Engineer: The target is a DUF3850 domain-containing protein: MCTVHELKIGPMFFSEVLSGNKKAEFRINDREFKCGDFLMLREWEGEYTGNQFIVRITHILEVSNLVSDCSNWVMLSIEPINDQSASVKG

The starting nanobody, numbered sequentially along its chain, is: QLQLVESGGGLVQAGGSLRLSCTASGSTGSMGWFRQGPGKEREFVAYISGSGGTTHYADSVKGRFTISRDNAKNTLYLQMNSLKSEDTAVYYCAADAEPRDVMDVWGKGTRVTVSS

Predicted structure:
Amino acid sequence: MCTVHELKIGPMFFSEVLSGNKKAEFRINDREFKCGDFLMLREWEGEYTGNQFIVRITHILEVSNLVSDCSNWVMLSIEPINDQSASVKG
Amino acid sequence: QLQLVESGGGLVQAGGSLRLSCTASGSTGSMGWFRQGPGKEREFVAYISGSGGTTHYADSVKGRFTISRDNAKNTLYLQMNSLKSEDTAVYYCAADAEPRDVMDVWGKGTRVTVSS
């Protein structure tokens, strides 16, 4: 079975994920991310706004192979797993 | 270790209703429903926060399905109304076993078949 990782994301980046413009996440790999896992991206602006969006990890790049001082950072390629709108809260 | 047991699946005619339940062996954070139709990849259905204050739905079920939870009973629900043949799938419950923001515990699933 895959894992669902819940991550905070700022409103600007959240809107770019929803529009399909943002297809990657840059994160410290402290969650044991694996291809095929899901990210539940929860919009955060000092508190959770009530908007969420779920995507699937399709590829993982270990950034430390390319850039010094980026130990444990990964670039996660992401795509939506099915049609969805932002979460309902008004 | 947390365990999840789904129930309430079955055969139902199109336009009908079913209520799925998922009972956790202990308290959980966020929970969700996913489904996998024949020959398809697993897809998202619905999500609910640990408190129950926030929900999220796939567009295909919005307005027809309602996720809810009863934290006193450690139980997650999915009320499914106006069922369609494309809702036919095995439905899986997922949960965050600790407040770690990771839903990594899954049930074994309950089968829903919608006949036309």

Analyst: Every structure and binding effect here is a computed prediction, not a measurement.

Engineer: Binder S30 hydrogen-bonds to target E6. Would you keep or drop S to D at position 30?

Analyst: Drop it; predicted binding suffers badly, and no reliable pose emerges. Aspartate probably brings a repelling negative charge up to E6.

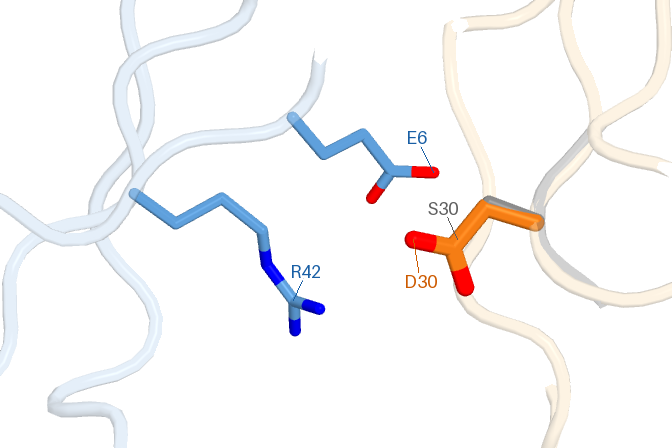
S to D at position 30, overlaid on the earlier pose, with the old side chain gray, the new orange, and target E6 and R42 blue. In every panel, a dashed line is a polar contact in that particular model; some don't hold up in repeat predictions, and the text doesn't count them.

Engineer: Binder H56 hydrogen-bonds to target Q84, S87 and the Q52 backbone, and rests against Q52 and A86. Does H to T at position 56 improve affinity?

Analyst: No, predicted affinity is steady, so the current lead stays. Threonine touches and hydrogen-bonds to Q52 alone, suggesting that histidine's other contacts add little.

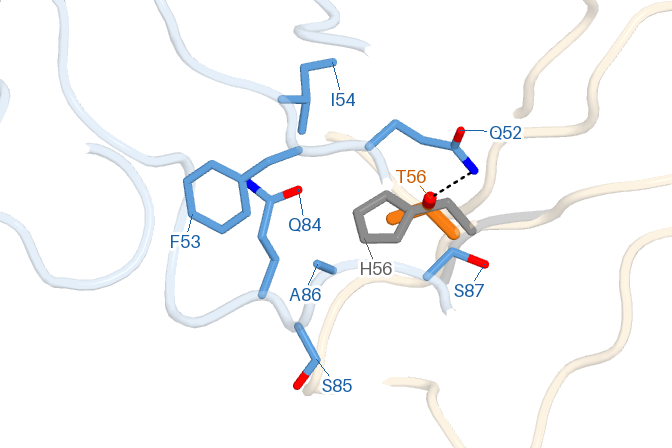
H to T at position 56, with target Q52 to I54 and Q84 to S87.

Engineer: Does S to K at position 30, replacing the serine bonded to target E6, weaken or strengthen the grip?

Analyst: It greatly weakens the predicted grip, leaving no dependable pose. Since both charges fail, the site likely needs a small, neutral hydrogen-bond donor.

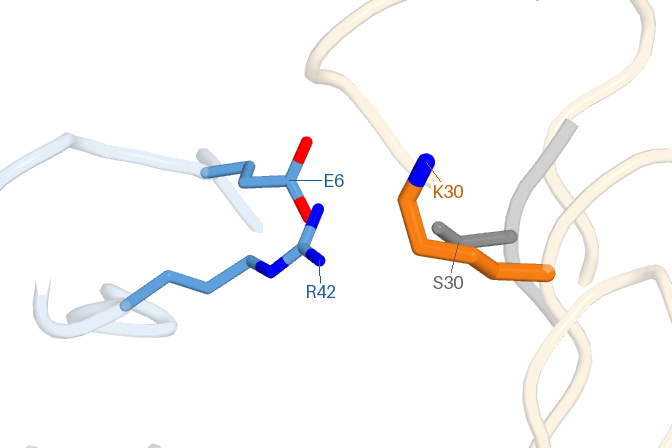
S to K at position 30, with target E6 and R42.

Engineer: Binder M103 lies against target V4, and their backbones hydrogen-bond. Keep or drop M to I at position 103?

Analyst: Drop it; modelled binding falls sharply, and the mutant's placement is uncertain. Isoleucine's branch near the backbone may disturb that pairing in this sequence.

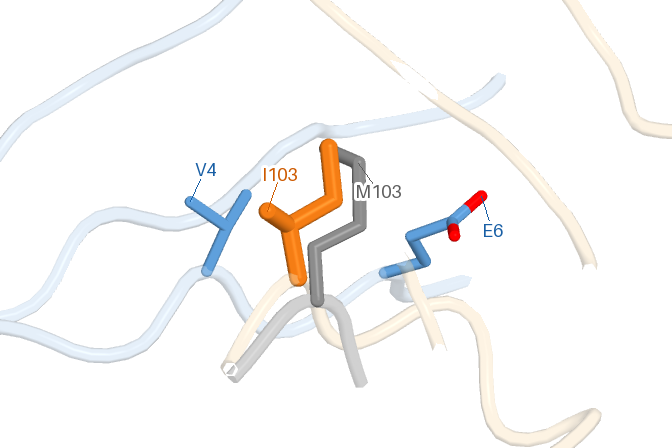
M to I at position 103, overlaid on the earlier pose, with target V4 and E6.

Engineer: Binder D101 touches target E6 despite their like charges, and its backbone hydrogen-bonds to the E6 backbone and target R31. Does D to R at position 101 improve affinity?

Analyst: No, predicted affinity drops, with no trustworthy pose. Arginine might suit E6, but its bulk or its charge near R31 could outweigh that.

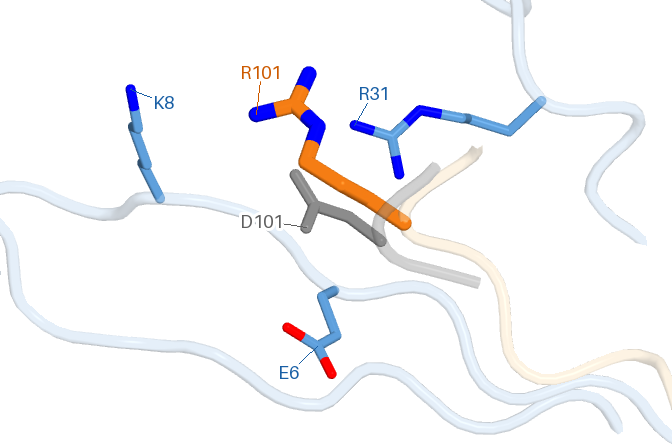
D to R at position 101, with target E6, K8 and R31.

Engineer: Does M to Q at position 103, at the contact with target V4, loosen or tighten the grip?

Analyst: It loosens the computed grip severely, and no clear pose remains. Polar glutamine is probably a poor partner for hydrophobic valine.

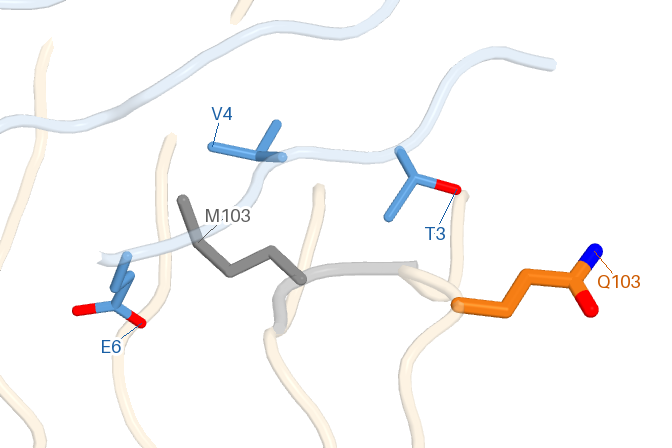
M to Q at position 103, overlaid on the earlier pose, with target T3, V4 and E6.

Engineer: Binder Y47 hydrogen-bonds to target E6 and R42 and presses against E6 and M40. Would you keep Y to I at position 47?

Analyst: Drop it; expected binding suffers greatly, and the binder cannot be placed reliably. Isoleucine likely lacks the ring's reach, and its side chain cannot hydrogen-bond.

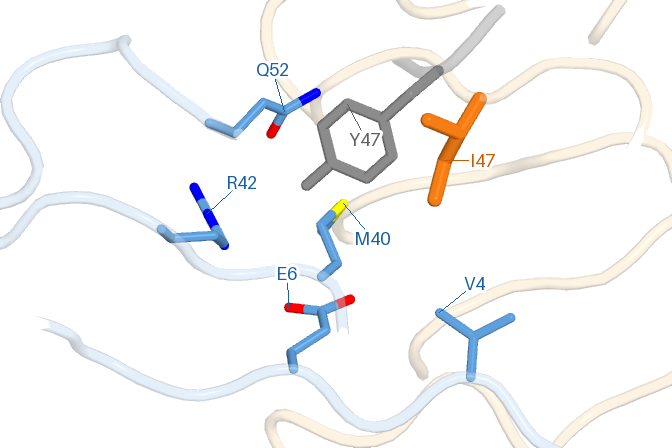
Y to I at position 47, with target E6, M40 and R42.

Engineer: Does Y to W at position 47, amid those same contacts, improve affinity?

Analyst: Yes, predicted affinity improves, making this the current lead. Tryptophan gives up tyrosine's hydrogen bonds but covers target M40, R42 and Q52, so a broad aromatic surface seems to matter more.

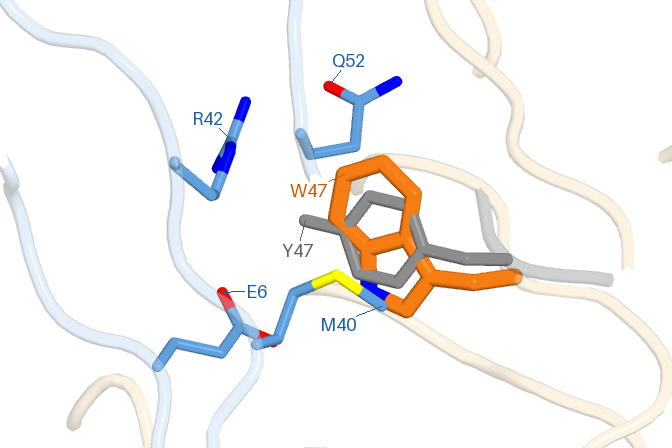
Y to W at position 47, with target E6, M40, R42 and Q52.

Engineer: Binder S49 only grazes target R42. Does S to D at position 49 weaken or strengthen the grip?

Analyst: It strengthens the modelled grip and joins W47 in the current lead. Aspartate still just brushes R42, while binder W47 now meets target E6 and binder H56 meets target M40. Attraction to R42 or closer packing nearby may contribute.

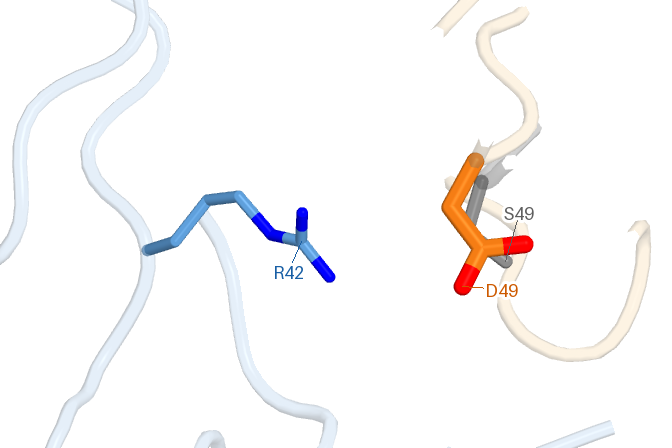
S to D at position 49, with target R42.

Engineer: Binder D104 makes only slight contact with target T3. Keep or drop D to W at position 104?

Analyst: Drop it; predicted binding is much poorer, without a credible pose. The large ring may crowd the neighbouring backbone pairing.

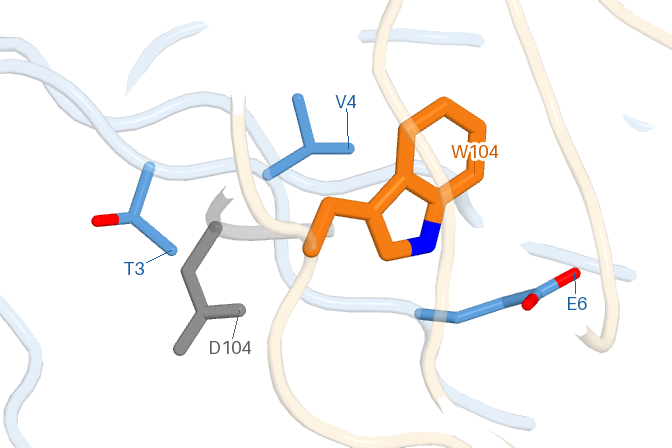
D to W at position 104, with target T3, V4 and E6.

Engineer: Binder P99 has no lasting target contact. Does P to K at position 99 raise affinity?

Analyst: Yes, computed affinity rises, and the current lead gains K99. Lysine has no consistent partner either, so contacts don't explain it. Removing proline might let the loop settle better.

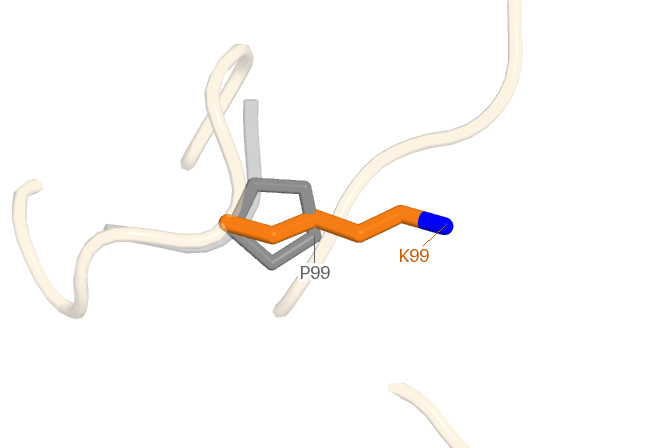
P to K at position 99, with no target residue close enough to draw.

Engineer: Binder D96 sits near target E6, both negative. Does D to K at position 96 weaken or strengthen the hold?

Analyst: It weakens the predicted hold sharply, although lysine forms a salt bridge with E6. Binder D101 gains a salt bridge to target R31 but loses its backbone bond there and its packing against E6, while binder V102 meets target T3 and H5. This rearrangement may cost more than the bridges repay.

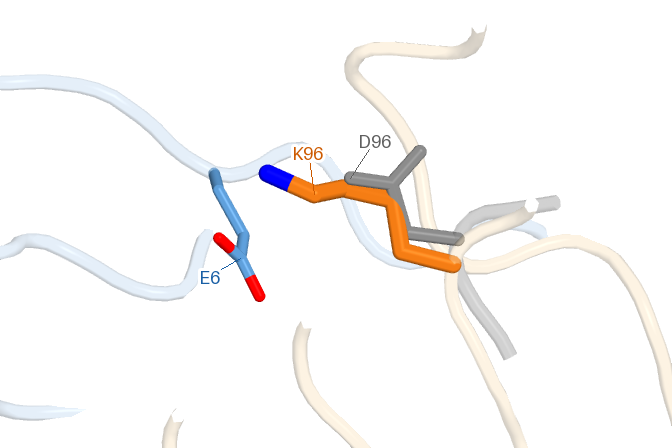
D to K at position 96, with target E6.

Engineer: Binder R100 scarcely reaches target R31. Would you keep R to G at position 100?

Analyst: Drop it; modelled binding suffers. Glycine makes no stable contact, though binder E41 gains a salt bridge to target R56. The loop may become too flexible.

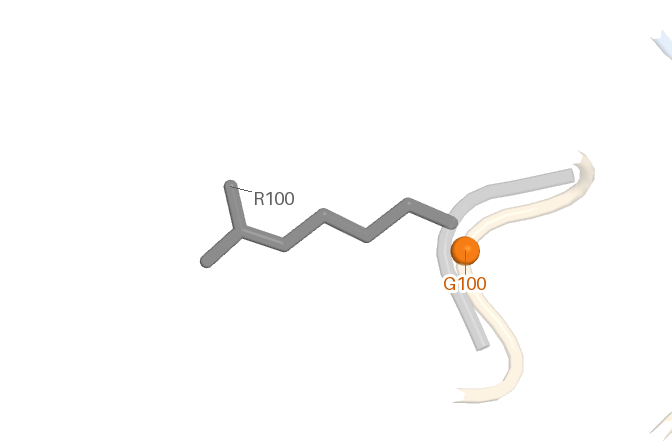
R to G at position 100, with no target residue close enough to draw.

Engineer: Binder M103 still pairs with and leans on target V4. Does M to I at position 103 improve affinity in the current lead?

Analyst: No, predicted affinity is about level, so methionine stays. Isoleucine preserves both V4 contacts. Elsewhere, binder S60 hydrogen-bonds to target D83, binder E43 nears that same acid, and binder D96 no longer sits close to target E6. Perhaps W47, D49 and K99 together steady the complex enough to tolerate a previously damaging mutation.

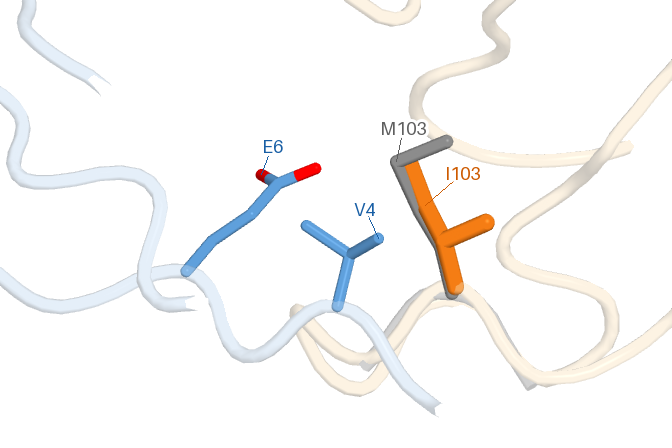
M to I at position 103, with target V4 and E6.

Engineer: Binder H56 now touches target Q52 and Q84, hydrogen-bonding to the latter. Does H to Y at position 56 loosen or tighten the grip?

Analyst: It tightens the predicted grip and enters the current lead. Tyrosine contacts target M40, Q52, F53, I54, Q84, A86 and S87, and hydrogen-bonds to the I54 and S85 backbones. Bridging strand and loop probably helps. Other contacts shift too: the backbones of binder Y57 and D59 bond to Q84, and binder E41 pairs with target R56.

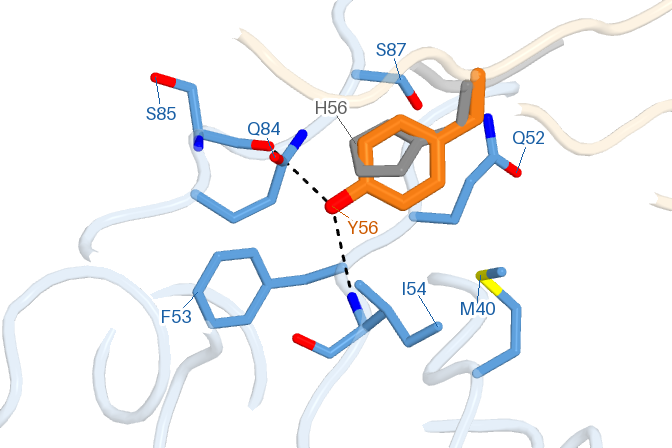
H to Y at position 56, with target M40, Q52, I54, Q84 and S85.

Engineer: Keep or drop Y to V at position 56, replacing that bridge between the target's strand and loop?

Analyst: Drop it; expected binding falls steeply. Valine reaches only target M40 and Q52. Binder D49 gains a salt bridge to target R42, but binder F34, W47 and Y57 each lose contacts. Small threonine matched histidine earlier, so the fall may reflect losing both tyrosine's reach and any side-chain hydrogen bonding.

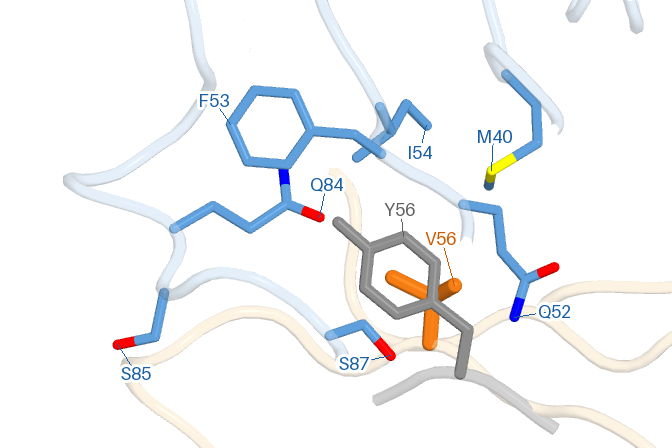
Y to V at position 56, with target M40, Q52, I54, Q84 and S85.

Engineer: Which design comes out best?

Analyst: The mutant carrying W47, D49, Y56 and K99, predicted to bind far better than the start: QLQLVESGGGLVQAGGSLRLSCTASGSTGSMGWFRQGPGKEREFVAWIDGSGGTTYYADSVKGRFTISRDNAKNTLYLQMNSLKSEDTAVYYCAADAEKRDVMDVWGKGTRVTVSS

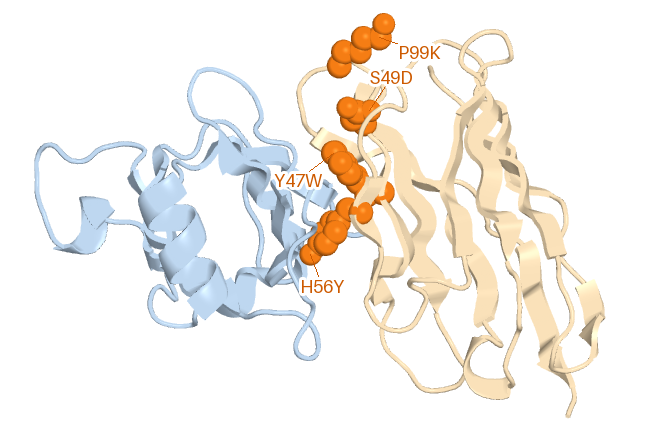
The final complex, target pale blue and binder pale orange, with side chains that differ from the start as orange spheres.

Engineer: What does this target want from a binder?

Analyst: The predictions favor large aromatics over the target's strands: tryptophan at binder position 47, which in the final design also hydrogen-bonds to target E6, and tyrosine at 56. Binder F34, F44 and W106 add hydrophobic contacts, though no mutant tests them.

They also favor small, neutral serine at binder position 30 facing target E6, and a hydrophobic residue at 103 against target V4, most dependably methionine. Binder D49 and K99 help with little direct contact.

They disfavor charge at binder position 30, small aliphatic replacements for the aromatics at 47 and 56, glycine at 100, glutamine at 103 and tryptophan at 104. Positive replacements at 96 and 101 also fare worse, however inviting target E6 looks.